Designing a minibinder against translation initiation factor IF-3

The target is IF-3, a bacterial protein that helps the ribosome begin translation.

Target sequence: MEVVVIKEYRINEEIRARKVRLIDEDGKQIGIVDLDEALRIANEKQLDLVEVAAEADPPVCRLMDYGKYRYELKKKMKQSKSKPKGAVVKEIRMRPKIEEHDYRFKLKNIREFLQDGYKVKVSMIFRGRELSYAEDGKGILMKIVEETKDLGRLEWGPRAEGWSISVMLSPK

The site spans target residues F126 to K138, a stretch of loop and helix, and P158 to I165, two strands and their connecting loop. The binder is a helical protein of 65 residues.

Starting binder: SLYEIIERLLEMLKNSDPEEAEKIFREMIQFLVEFGPFVNEEDLPPIREFGELYEKKREELERRQ

Structure prediction before any mutation:
Amino acid sequence: MEVVVIKEYRINEEIRARKVRLIDEDGKQIGIVDLDEALRIANEKQLDLVEVAAEADPPVCRLMDYGKYRYELKKKMKQSKSKPKGAVVKEIRMRPKIEEHDYRFKLKNIREFLQDGYKVKVSMIFRGRELSYAEDGKGILMKIVEETKDLGRLEWGPRAEGWSISVMLSPK
Amino acid sequence: SLYEIIERLLEMLKNSDPEEAEKIFREMIQFLVEFGPFVNEEDLPPIREFGELYEKKREELERRQ
Repeated sequence: MEVVVIKEYRINEEIRARKVRLIDEDGKQIGIVDLDEALRIANEKQLDLVEVAAEADPPVCRLMDYGKYRYELKKKMKQSKSKPKGAVVKEIRMRPKIEEHDYRFKLKNIREFLQDGYKVKVSMIFRGRELSYAEDGKGILMKIVEETKDLGRLEWGPRAEGWSISVMLSPK
Repeated sequence: SLYEIIERLLEMLKNSDPEEAEKIFREMIQFLVEFGPFVNEEDLPPIREFGELYEKKREELERRQ
């Protein structure tokens, strides 16, 4: 199963668009406004401006209490009657030429899974000529082990598995 | 030398069927995990050729299934 990189929403000052389609806290479209105006409206209502659809033209932003939204979402997920987390292994895949931005998102996901009690298998996938970057790829895996050792431990690896090199991380 | 080992693995891969290729690829990966720090720029071309050839053999095997 592929690991989905969780896309973080940009909020408030993180938003880079000049104009946004603004939707209020009740779901009503206010219209297309300048970013500064959207931020002012959010501030007046003591809400966050959240870029929910960055790919739209103009990007779509919604007013909401983002902290409360995330809390309720997290609470809803915890009330699910799923398997014990220790029986589930999350797999995160990457390529040896991964760019810094994607690396940071994958690392954030690894750290969150460990905090939530999941084991995480991190796989470096080599295709074609990328095999010549095997040492670089192994280095990236070991960097991840180091950058997650406050939350987990290296259970095994680096180990060759098919066309990949993998490590398994267990939560502390 | 590491070049000679790499060339031997490449030759084995060239002469392998797709199922044998999986074992040979695992051996190459294990070799690179263990000896990667000592691989020089001169060793890279046969490693790239190996990776490309293995990918072709893997695609052939997947097509049979």

Each round mutates the template, meaning the best design so far. Residues belong to the binder unless marked as the target's. All structures and binding effects here are computed, and only experiments could confirm them.

Round 1. Would E19G, I47V and E55D strengthen the starting binder's grip on the target?

Prediction: Yes, modelled binding strengthens, and this variant becomes the template. The starting binder cannot be placed reliably on the target, but this one can. On helix 3, V47 rests against target L131 and S132. D55 hydrogen-bonds to the backbone of target G128 and R129 and forms a salt bridge with that arginine. G19, on helix 2, makes no lasting contact. The shorter side chains may let helix 3 settle in, though no mutation is tested alone.

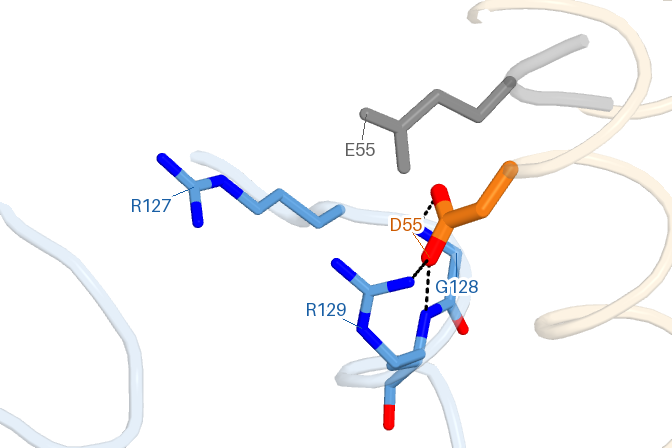
E55D beside target R127, G128 and R129, with the old side chain gray, the new one orange and target residues blue. Each close-up shows one of several predicted models, with close polar atoms joined by dashes; the text goes by what most predictions agree on, which may be fewer bonds.

Round 2. Which better describes the K23R and I29L variant: a stronger binder than the template, or a weaker one?

Prediction: A stronger binder is expected, and both mutations carry forward. On helix 2, I29 touches target L131, A160 and W163. With leucine there, the binder shifts, and L29 meets target F126, L131, W163, S164 and I165. Leucine branches farther from the backbone, which may suit this largely hydrophobic patch. Position 23 stays off the interface.

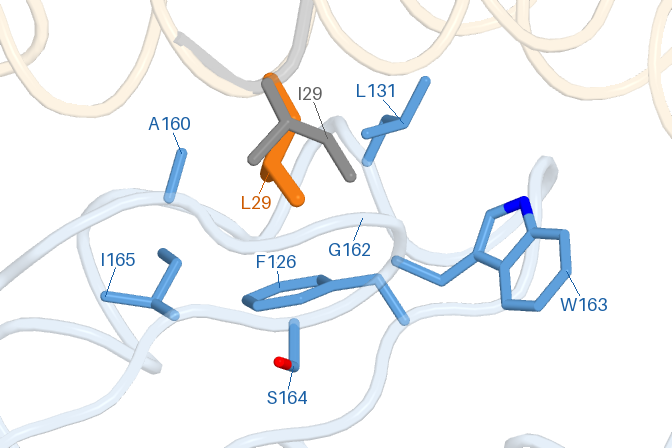
I29L among target F126, L131, W163 and I165, with the old binder laid onto the new pose.

Round 3. Is the E22W and F25L variant an improvement over the template?

Prediction: No, it is a large step backward, with no reliable bound structure. In the template, E22 only grazes target W163, while F25 lies against target F126, R127, G128, L131 and W163. Leucine probably cannot replace that broad ring, although a bulky tryptophan at 22 may also interfere.

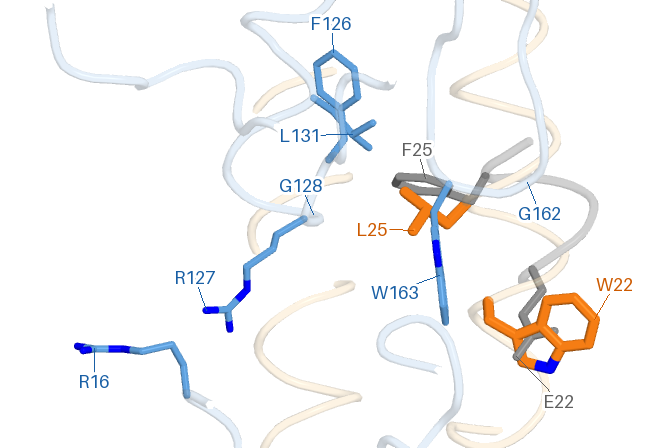
F25L and E22W near target F126, L131 and W163.

Round 4. Is binding preserved with F25N and L44S?

Prediction: No, computed binding falls sharply, and the binder's placement becomes uncertain. Small polar side chains replace both the F25 ring and L44, which sits on helix 3 against target S132. Lost hydrophobic packing is a likely cause.

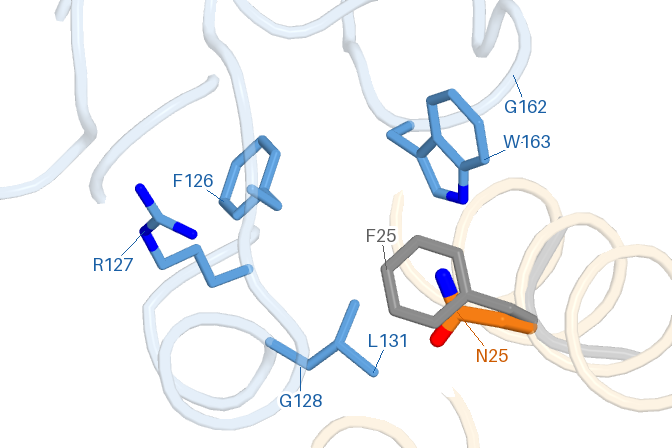
F25N near target F126, L131 and W163, with the variant laid onto the earlier design's pose.

Round 5. Would V33I, V47T and R58F tighten the grip?

Prediction: No, the modelled grip weakens greatly, and no clear binding arrangement remains. In the template, V33 touches target I165 and makes a backbone hydrogen bond to target K138, V47 meets target L131 and S132, and R58 has no stable partner. Isoleucine may crowd the first spot, or threonine's hydroxyl may sit poorly against target L131, but the effects cannot be separated.

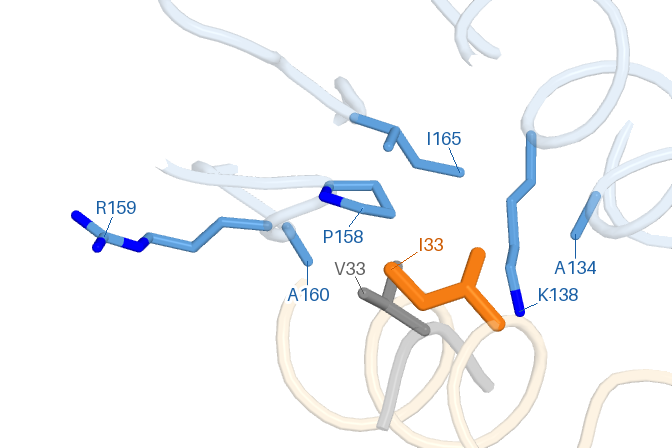
V33I near target K138, P158 and I165.

Round 6. Do R26W and E52A make a stronger binder or a weaker one?

Prediction: A stronger one is expected, and it becomes the template. On helix 2, R26 touches only target G162, whereas W26 also reaches target W163. Glycine leaves the loop's backbone exposed, plausibly offering a good surface for a flat ring. Position 52 makes no consistent contact in either form.

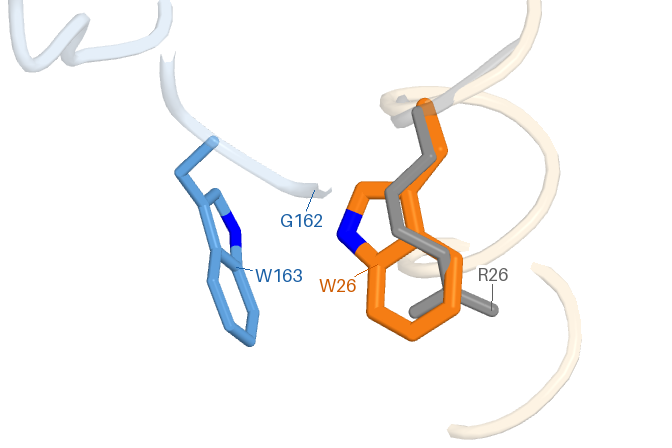
R26W beside target G162 and W163.

Round 7. Do M28F, P37K and R64N improve on the template?

Prediction: No, they are a major setback. F28 presses on target L131, which methionine only brushes, but the binder shifts: F25 loses target R127 and L29 loses target L131. K37 has less contact with target E135 than proline does, and position 64 remains free. The rigid ring at 28 may push its neighbours out of place.

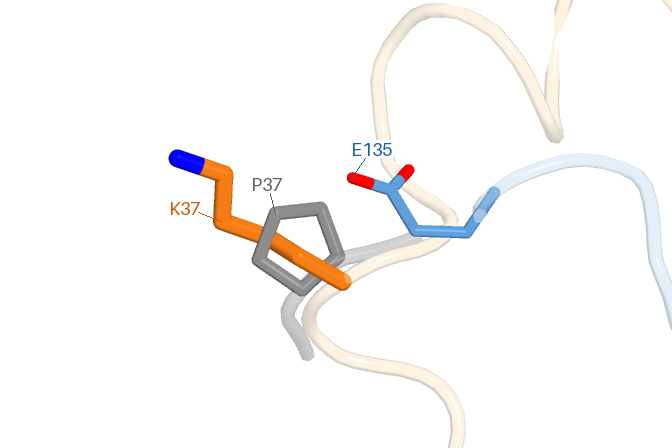
P37K beside target E135, with the old binder laid onto the new pose.

Round 8. Does binding hold up with W26R and R48K?

Prediction: No, computed binding is reduced. Arginine at 26 keeps target G162 but gives up target W163, while K48 sits more closely against target S132 than R48 does. Since A52 is still present, this supports tryptophan as the useful mutation in round 6, though R48K clouds the comparison.

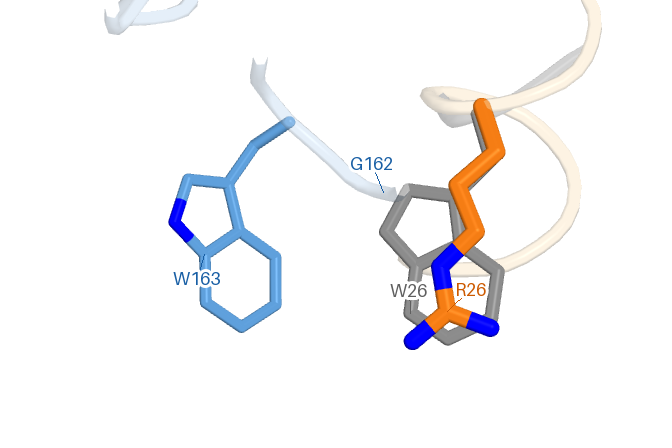
W26R beside target G162 and W163.

Round 9. Would L2I, P37K and L61A strengthen the binder's hold?

Prediction: Yes, modelled binding strengthens, and all three are kept. P37 simply rests on target E135, whereas K37 makes a backbone hydrogen bond to it. Elsewhere, E22 gains a hydrogen bond to target W163 and W26 reaches target A160, although L29 leaves target L131. Positions 2 and 61 lie off the interface. Removing proline may relax the backbone of helix 2, and the result suggests that round 7 suffers from its other mutations.

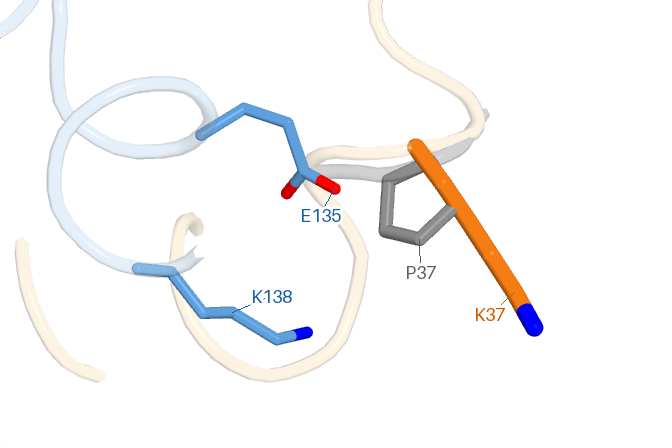
P37K near target E135 and K138.

Round 10. Is the E27M and F38Y variant stronger or weaker than the template?

Prediction: It is expected to be stronger, and it becomes the template. Neither helix 2 position holds a steady contact with the target before or after, so the contacts do not explain the gain.

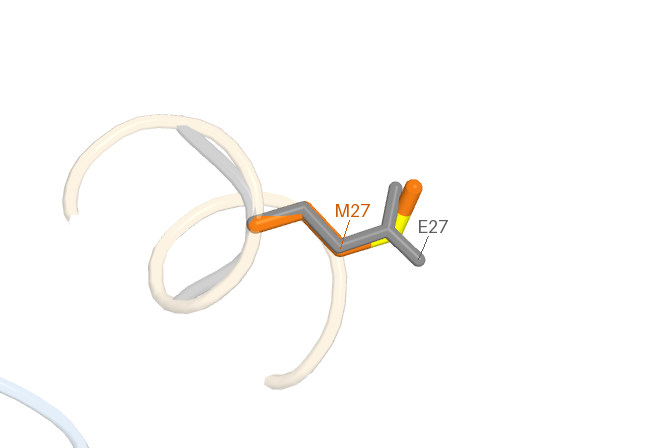
E27M, with the old binder laid onto the new pose and no target residue close enough to draw.

Round 11. Is the E22S, M28F and R64N variant an improvement?

Prediction: No, it is a step backward. The short S22 loses glutamate's hydrogen bond to target W163 and most of its packing there. F28 again leans on target L131, L29 trades target A160 for L131, and position 64 stays free. Both the lost bond and the ring at 28 may contribute.

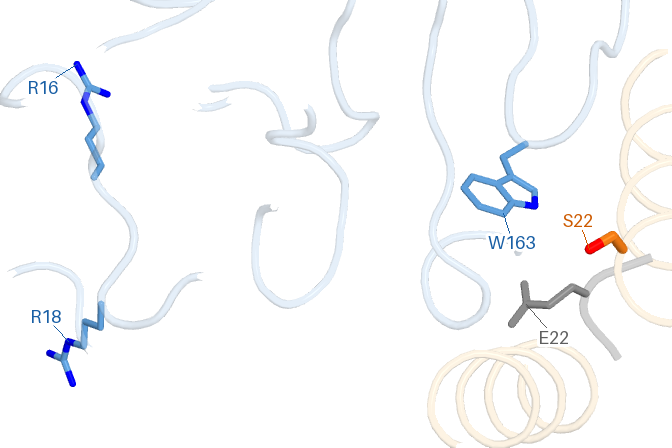
E22S near target R16, R18 and W163.

Round 12. Is binding preserved with L32I and V33L?

Prediction: No, computed binding drops steeply. L32 touches target L131 and A134, but I32 keeps only the alanine. The larger L33 adds packing against target K138, R159 and A160. Meanwhile, L29 loses target A160, K37 loses its bond to target E135, and L44 leaves target S132. As in round 5, extra bulk at 33 may disturb the wider fit.

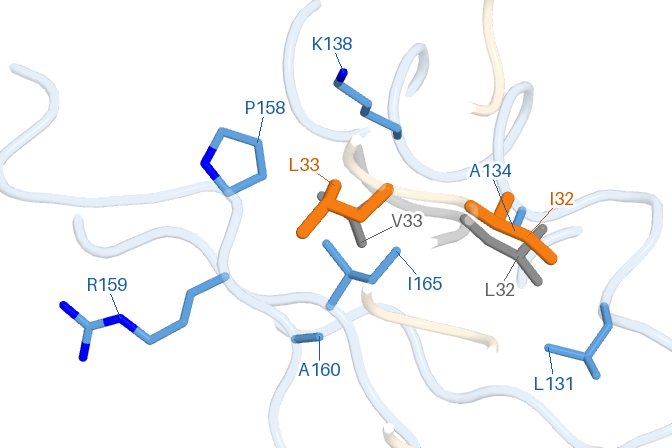
V33L and L32I near target L131, A134, K138, A160 and I165.

Round 13. Would F25T and W26S give a firmer grip?

Prediction: No, the modelled grip is far weaker. Of the phenylalanine's partners, T25 keeps only target W163. S26 hydrogen-bonds to the backbone of target G162, replacing tryptophan's bond to the target A160 backbone and its packing along target A160 to G162. The binder shifts, and Q30, V33 and Y54 gain contacts while E22 and K37 lose their hydrogen bonds. The new contacts apparently cannot make up for two missing rings.

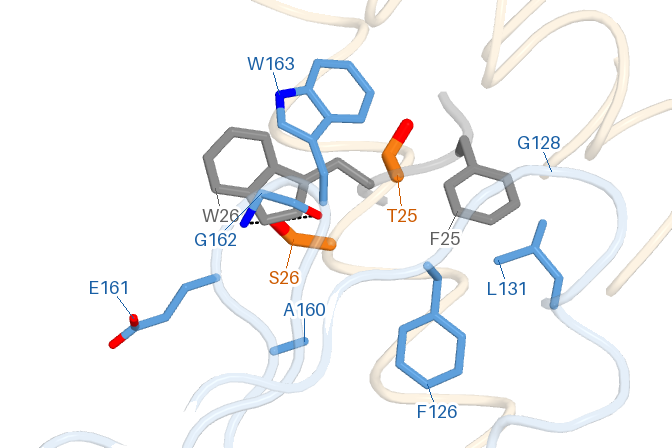
F25T and W26S near target F126, L131, A160, G162 and W163.

Round 14. Do M28L and R48Q give a stronger binder or a weaker one?

Prediction: A much weaker one is expected. Before and after, position 28 only skims target L131 and position 48 only skims target S132. L44 loses its contact with that serine, but this hardly explains so large a drop.

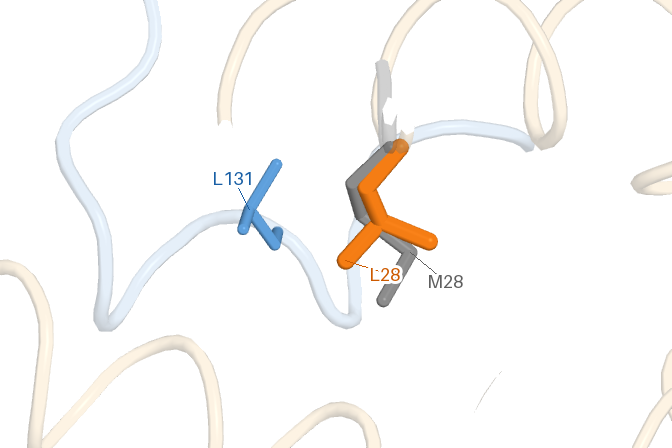
M28L beside target L131.

Round 15. Do K37R, A61W and E62R improve on the template?

Prediction: No, the variant is on par, so the template stays. On helix 3, E62 sits near the like-charged target D36, whereas R62 lies against target R16 and L35. W61 finds no partner, and R37 loses the bond to target E135. E22 swaps its hydrogen bond for a salt bridge with target R16, W26 trades target A160 for W163, and L29 regains target L131. Gains and losses seem to cancel.

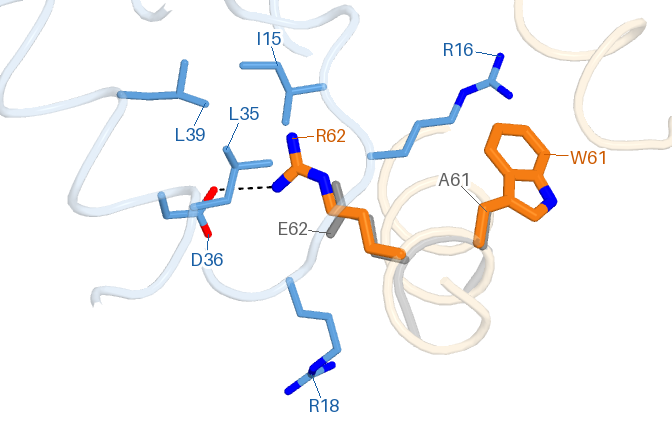
E62R and A61W near target R16, L35 and D36, with the old binder laid onto the new pose.

Round 16. Is binding maintained with P18Q and M28Y?

Prediction: No, computed binding is greatly reduced, and the binder cannot be placed with confidence. In the template, P18 is off the interface and M28 just reaches target L131. Phenylalanine, leucine and tyrosine at 28 all appear in poorer variants, hinting that methionine's flexible, unbranched chain matters, though other mutations always accompany them.

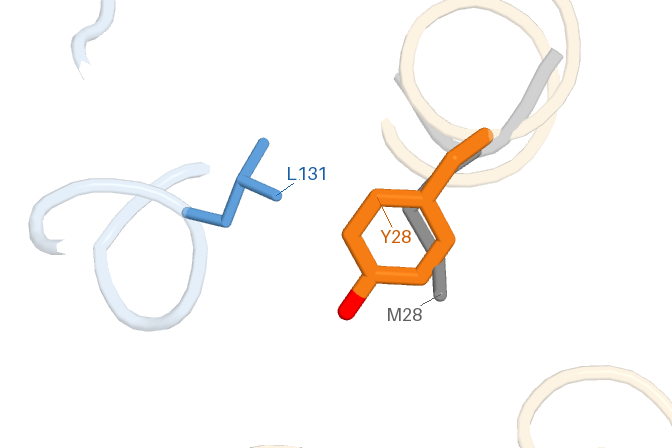
M28Y beside target L131, with the variant laid onto the earlier design's pose.

The best design is the round 10 template, which has a confidently modelled interface and is predicted to bind far better than the start. It carries L2I, E19G, K23R, R26W, E27M, I29L, P37K, F38Y, I47V, E52A, E55D and L61A.

Final binder: SIYEIIERLLEMLKNSDPGEAERIFWMMLQFLVEFGKYVNEEDLPPVREFGALYDKKREEAERRQ

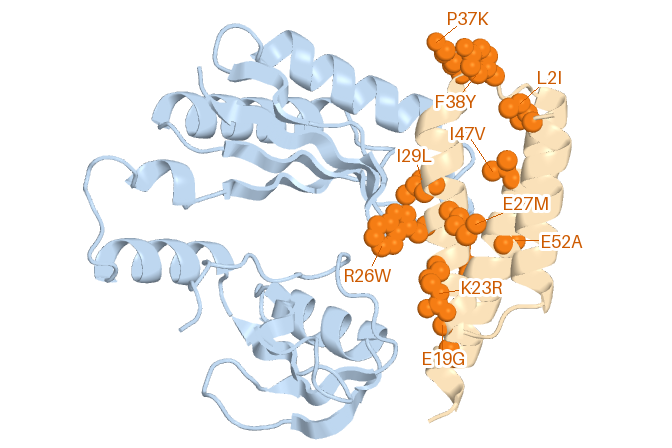
The final complex, with the target pale blue, the binder pale orange and side chains that differ from the start as orange spheres.

Against this target, the predictions favor a hydrophobic face on helix 2. It has aromatic rings at 25, against target F126, L131 and W163, and at 26, along target A160 to G162, followed by leucines at 29 and 32 and a compact valine at 33. Hydrogen bonds flank this face, from E22 to target W163 and from K37 to target E135. On helix 3, they favor nonpolar L44, V47 and F50 around target L131 and S132, and a short acidic D55 at the backbone of target G128 and R129, with Y54 and R58 meeting target W163.

The predictions argue against shrinking the rings at 25 and 26, enlarging 33, replacing M28, or making 44 and 47 polar. Because the mutations come in groups, each of these preferences is an inference.